Student: The target is a peptidase M15C domain-containing protein from Nitrosomonadales.

Target sequence: MSSRSLDDLNQATMQRAVIHMQLCAAKGVELLIYCTLRSNAEQTALYSIGRTKDGKIVTNARAGESAHNPDEFGKASAYDCCPMIGGKPMWDSNHPSWKIVGSCGEEAGLLWAGRWTGKLKESCHFQDPNWRNPT

Starting minibinder: QSDLSDFKSGEELAKDAANPDSPEFRGTRSLMRNLGFEDTSPEVVIDFVRKNAAKLFKDPKNGIEFLFDAKKILKA

Tutor: All structures and binding effects here are predictions, so experiments might tell a different story.

Student: The first trial is G27A. Binder Gly27, in helix 2, just grazes target Ala25. What does a methyl group do?

Tutor: Predicted affinity rises, and this becomes the running best. Ala27 still only brushes target Ala25, so the benefit may come from within: alanine favors a helix more than glycine does.

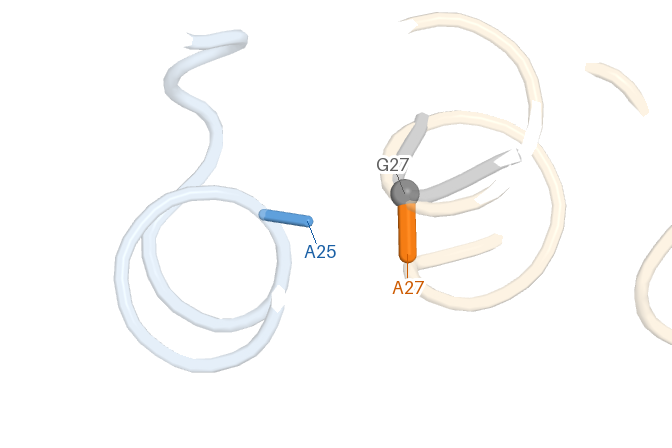
The G27A swap beside target Ala25, with the old side chain gray, the new one orange and target residues blue. Only one of the repeated predictions is pictured each time, with dashes for its possible hydrogen bonds; the discussion ignores those that don't recur across predictions.

Student: Next is S30I. Binder Ser30, on the same helix, rests against target Glu30 and hydrogen-bonds to the backbone of target Leu31.

Tutor: That is a large predicted loss, with no reliable bound arrangement, so Ser30 stays. Isoleucine's side chain cannot hydrogen-bond, and its branched bulk probably crowds the target's strand.

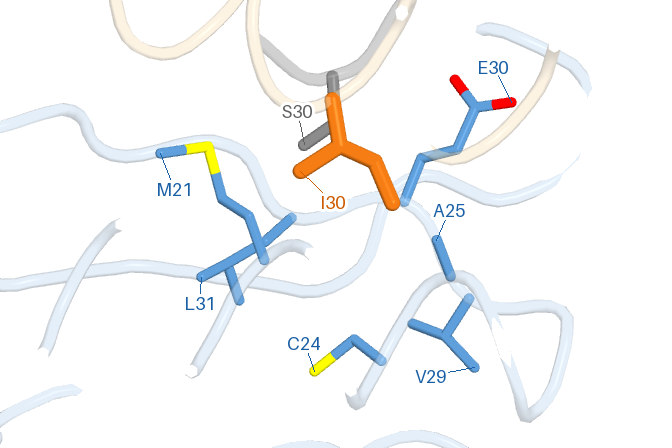
S30I overlaid on the earlier pose, near target Met21, Glu30 and Leu31.

Student: What about P60A? Binder Pro60 lies in a loop and has no lasting contact with the target.

Tutor: Computed binding goes up, and the swap is kept. Ala60 makes no steady contact either. Elsewhere, binder Pro23, Arg33 and Leu35 gain contacts with target Ala26, Leu32 and Leu6 respectively, while binder Phe66 eases off target Gln22. A more flexible loop may let the helices settle differently.

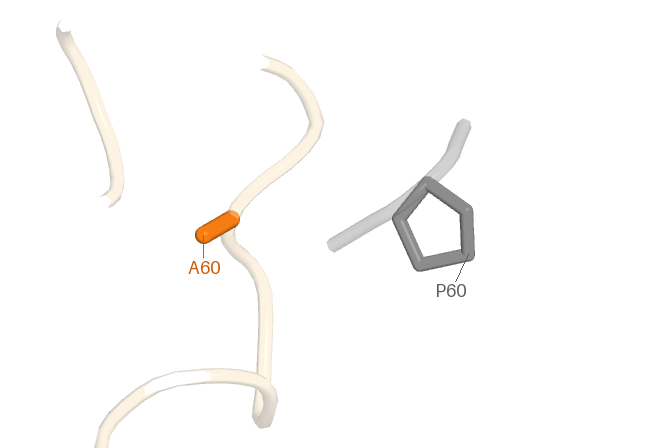
P60A, with the old binder overlaid on the new pose and no target residue close enough to draw.

Student: Now V49L with K71F. Binder Val49, in helix 3, is off the interface, while Lys71, in helix 4, lies against target Met14.

Tutor: The pair gives a predicted gain, and both join the running best. Leu49 remains off the interface, and Phe71 keeps the contact with target Met14. An aromatic ring plausibly suits methionine better than a charged side chain does, but this trial cannot divide the credit.

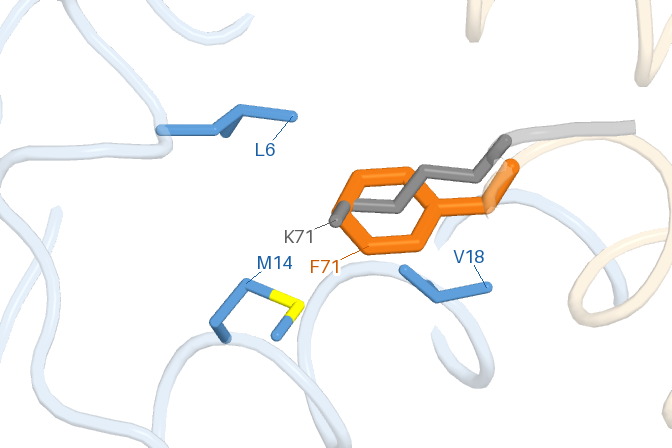
K71F near target Leu6, Met14 and Val18.

Student: And S30N with L67S? Binder Ser30 has its hydrogen bond to target Leu31, and Leu67, in helix 4, nestles against target Val18, Met21 and Gln22.

Tutor: Predicted affinity falls sharply, so neither is kept. Asn30 retains the hydrogen bond and reaches target Met21, but Ser67 only skims target Gln22. Binder Leu31, Leu35 and Ile64 also lose nonpolar contacts. Shrinking Leu67 probably uncovers a hydrophobic patch, though the larger Asn30 could contribute too.

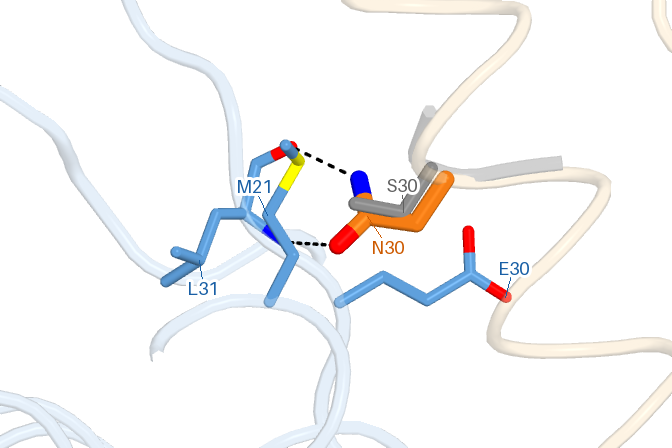
S30N with target Met21, Glu30 and Leu31.

Student: How about K75L? Binder Lys75, near the end of helix 4, forms a salt bridge with target Asp7.

Tutor: Computed binding is about the same, and the running best keeps its lysine. Leu75 has no steady partner on the target. The bridge seems to add little, as is common for charge pairs exposed to water.

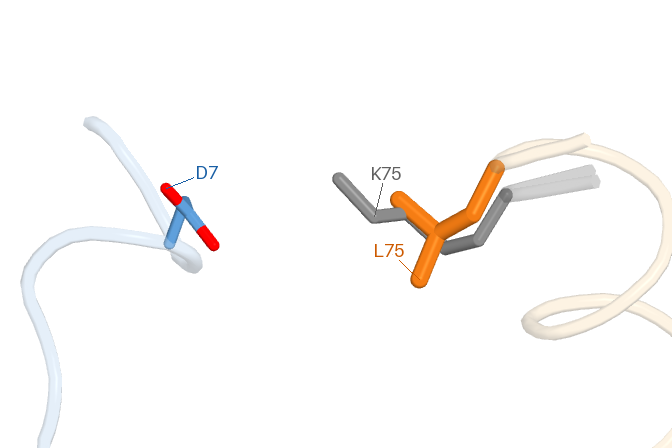
K75L beside target Asp7.

Student: Then S30D with K75R, changing the binder serine that bonds to target Leu31 and the lysine that pairs with target Asp7.

Tutor: This is expected to reduce affinity greatly. No dependable pose emerges, and both are dropped. Arginine preserves the positive charge at a position that has tolerated leucine, so Asp30 is the likelier cause. It is larger than serine and would bring a negative charge next to target Glu30.

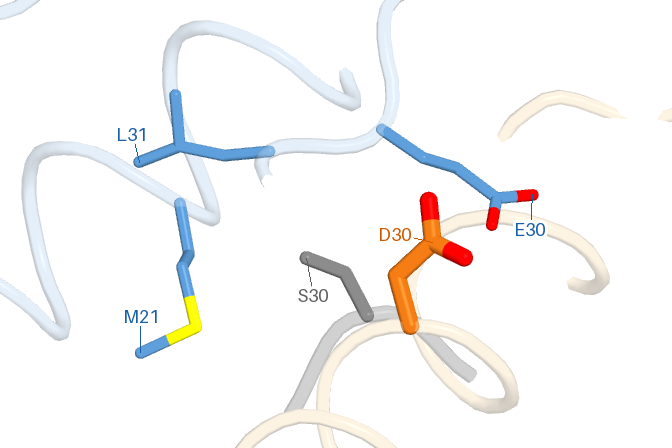
S30D overlaid on the earlier pose, near target Met21, Glu30 and Leu31.

Student: What happens with F66L and L67A? Binder Phe66 lightly touches target Gln22, while Leu67 covers target Val18, Met21 and Gln22.

Tutor: Computed binding goes down steeply, and the running best stands. Leu66 has no stable contact, and Ala67 reaches only target Val18. Binder Phe68 shifts from target Val18 and Ile19 to Met14, and binder Leu31 leaves target Met21. Both trials that shrink Leu67 suggest its bulk matters, although each includes another swap.

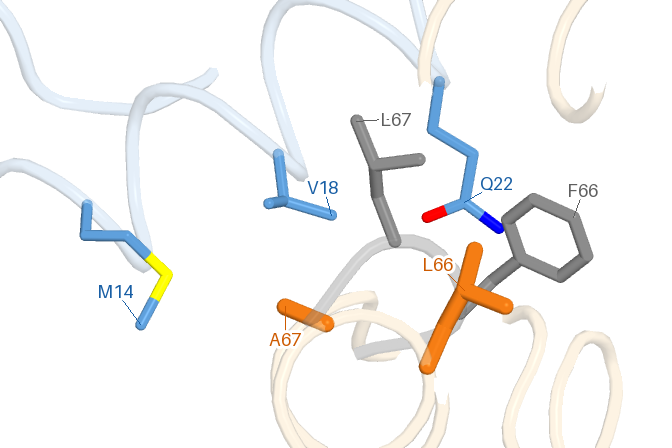
L67A and F66L near target Met14, Val18 and Gln22, with the old binder overlaid on the new pose.

Student: Next comes L31A. Binder Leu31, in helix 2, leans on target Met21.

Tutor: Predicted affinity hardly moves, and Leu31 stays. Ala31 barely reaches target Met21, and binder Ser30 loses its packing against target Glu30. However, binder Phe71 now meets target Leu6 and Met21, which may compensate.

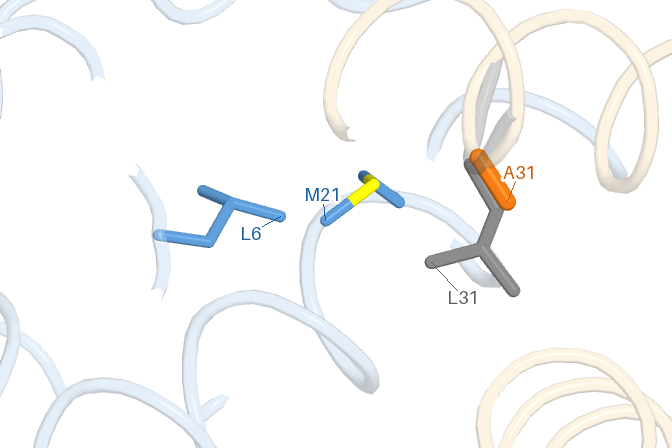
L31A near target Leu6 and Met21.

Student: What of R33Q with L35E? Binder Arg33 forms a salt bridge with target Glu30, lies against target Leu32 and Met84, and hydrogen-bonds through its backbone to target Arg4. Binder Leu35 touches target Leu6.

Tutor: Predicted affinity is much lower, and neither is carried forward. Gln33 keeps only the backbone bond, and Glu35 makes no lasting contact. Other contacts rearrange, with binder Arg26 losing its hydrogen bond to target Ala25. Removing a charge pair could hurt, as could putting an acid beside a leucine, and the effects cannot be separated.

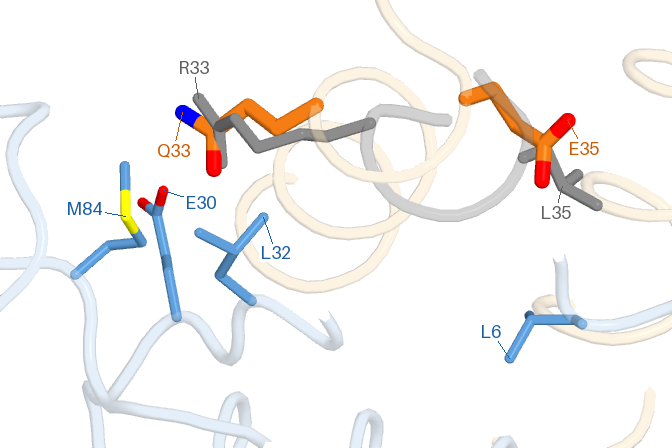
R33Q and L35E with target Leu6, Glu30, Leu32 and Met84.

Student: Now R29E alone. Binder Arg29, in helix 2, also lies against target Glu30 and forms a salt bridge with it.

Tutor: The predicted loss is large, with no convincing placement on the target, so Arg29 remains. Reversing the charge likely turns attraction to target Glu30 into repulsion. That argues against an acid here, though it leaves open how a neutral residue would fare.

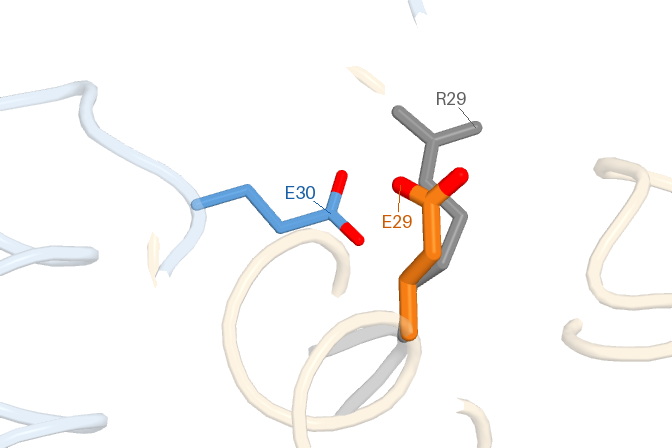
R29E beside target Glu30.

Student: And R26M with L31Q? Binder Arg26 hydrogen-bonds to the backbone of target Ala25 and stretches along target Gly28, Val29 and Glu30. Binder Leu31 sits against target Met21.

Tutor: Predicted affinity drops a long way, the pose becomes uncertain, and both are discarded. Methionine lacks arginine's charge and hydrogen-bond donors, while glutamine puts a polar group by target Met21. Alanine's tolerance at binder position 31 points toward the Arg26 swap, but glutamine could do harm that alanine does not.

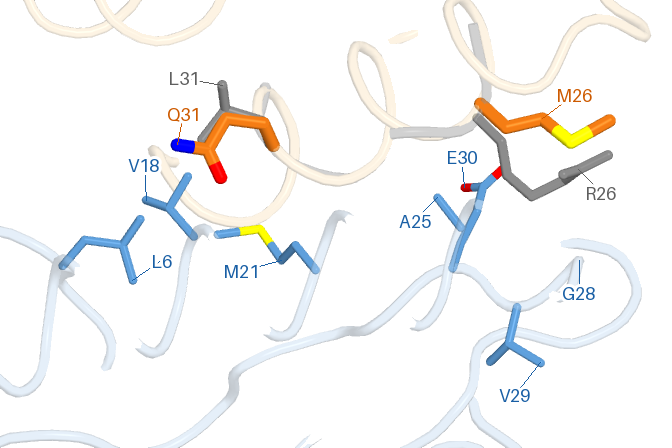
R26M and L31Q overlaid on the earlier pose, near target Met21, Ala25, Gly28, Val29 and Glu30.

Student: What does A27V do? Binder Ala27 makes glancing contact with target Gln22 and Ala25.

Tutor: It is expected to reduce affinity heavily, and no trustworthy complex is predicted. Ala27 stays. With alanine ahead of both glycine and valine, the position seems to have room for a methyl group and little more. Valine's branching also suits a helix less well.

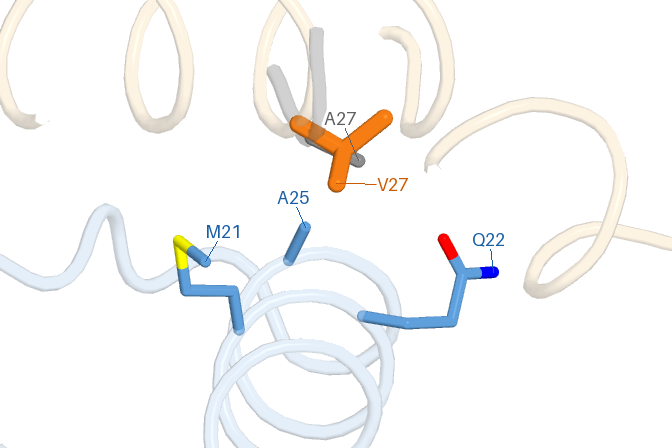
A27V near target Met21, Gln22 and Ala25.

Student: Next are G10A and A18I, both in binder helix 1. Neither Gly10 nor Ala18 has a steady contact with the target.

Tutor: Together they are expected to enhance affinity, and both enter the running best. The new side chains also stay off the target, so contacts don't explain the gain. Ala10 might steady the helix, or Ile18 might improve packing within the binder.

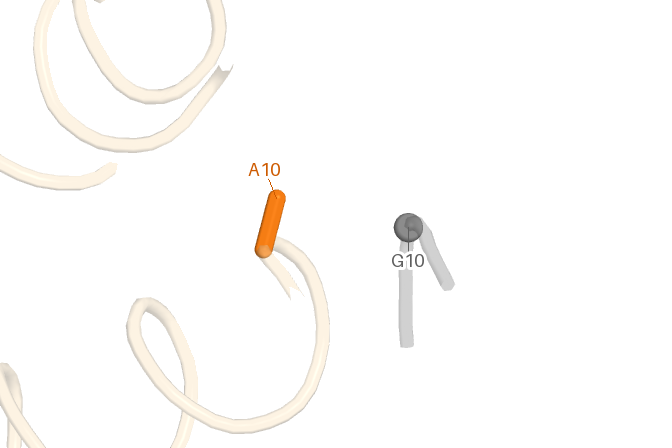
G10A, with the old binder overlaid on the new pose and no target residue within drawing range.

Student: How about F71I? Binder Phe71 rests on target Met14.

Tutor: Computed binding goes down, so phenylalanine is retained. Ile71 touches target Val18 instead, and binder Leu35, Leu67 and Phe68 lose contacts with target Leu6, Met21 and Ile19 respectively. Being hydrophobic is apparently not enough: the ring's reach and shape seem to fit this surface better.

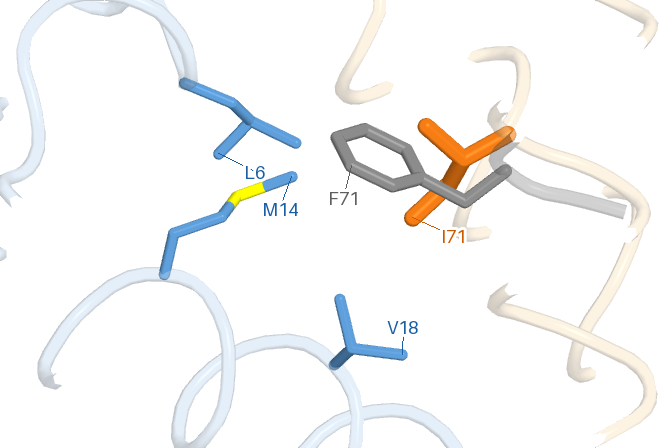
F71I among target Leu6, Met14 and Val18.

Student: Then R26M with N34P. Binder Arg26 lies along target Ala25, Gly28 and Glu30. Binder Asn34 hydrogen-bonds to target Arg4 and the backbone of target Leu31 and Ile33, and also touches target Met21.

Tutor: Predicted affinity is far lower, with no well-defined pose, and the running best is unchanged. Proline cannot make asparagine's side-chain hydrogen bonds and tends to disrupt a helix. R26M may contribute, but neither of its trials tests it alone.

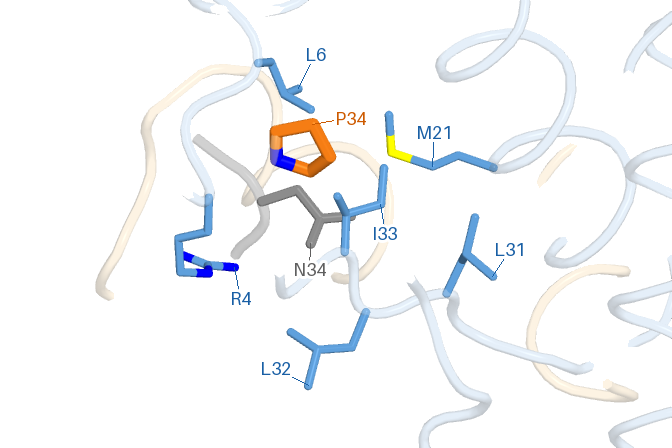
N34P overlaid on the earlier pose, near target Arg4, Met21, Leu31 and Ile33.

Student: What about L13F? Binder Leu13, in helix 1, makes no persistent contact with the target.

Tutor: It brings a large predicted loss and is not kept. Phe13 stays off the target too, yet binder Ala27 loses contact with target Gln22, and binder Arg33 with target Leu32. The contacts only partly explain this. Perhaps the ring disturbs the binder's own packing and shifts helix 2.

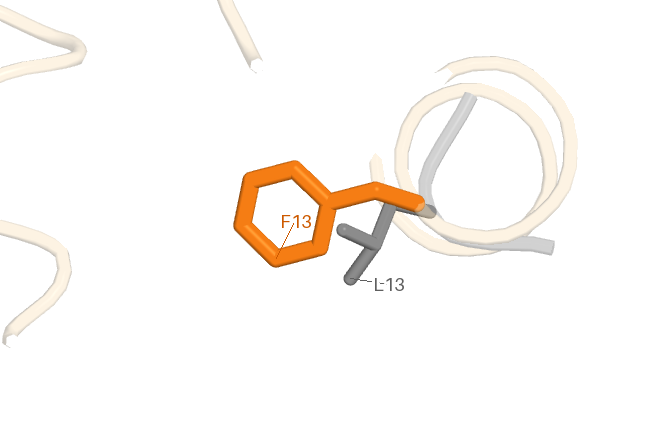
L13F, with no target residue near enough to show.

Student: Which design is best overall?

Tutor: The one carrying G10A, A18I, G27A, V49L, P60A and K71F. Its predicted affinity is far higher than the starting design's, and its interface is modelled with confidence.

Its sequence is: QSDLSDFKSAEELAKDAINPDSPEFRATRSLMRNLGFEDTSPEVVIDFLRKNAAKLFKDAKNGIEFLFDAFKILKA

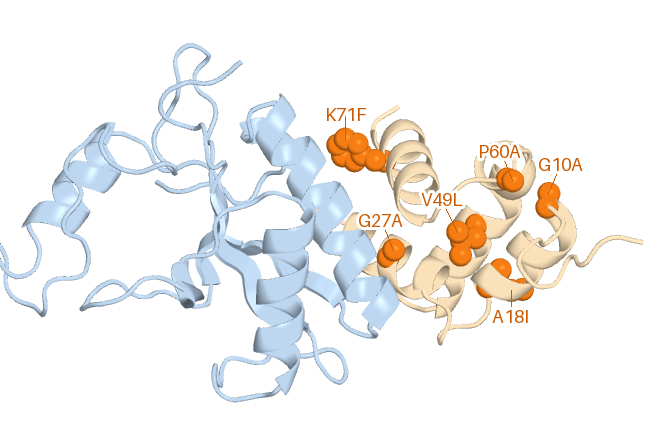
The final complex, with the target pale blue, the binder pale orange and side chains that differ from the start as orange spheres.

Student: So what does this target want from a binder?

Tutor: The predictions favor a largely polar helix 2 along the target's strand from Glu30 to Ile33. Binder Arg29 and Arg33 pair with target Glu30, with Arg26 alongside, while Ser30 and Asn34 hydrogen-bond to the strand's backbone. Small side chains do best at the close approaches: alanine at binder position 27 and serine at 30.

On helix 4, they favor large hydrophobic residues against the target's helix. Binder Ile64, Leu67 and Phe68 cover the patch around target Val18, Ile19, Met21 and Gln22, and Phe71 meets target Met14. Binder Leu31 and Lys75 appear less demanding.

They weigh against acids near target Glu30, extra bulk at binder positions 27 and 30, and isoleucine at 71. With less certainty, because those swaps come in pairs, they also disfavor shrinking Leu67 or replacing Arg26, Arg33, Asn34 or Leu35. Away from the interface, they favor alanine at binder position 60, Ala10 together with Ile18, and leucine over phenylalanine at 13, probably because these shape the fold that presents both helices.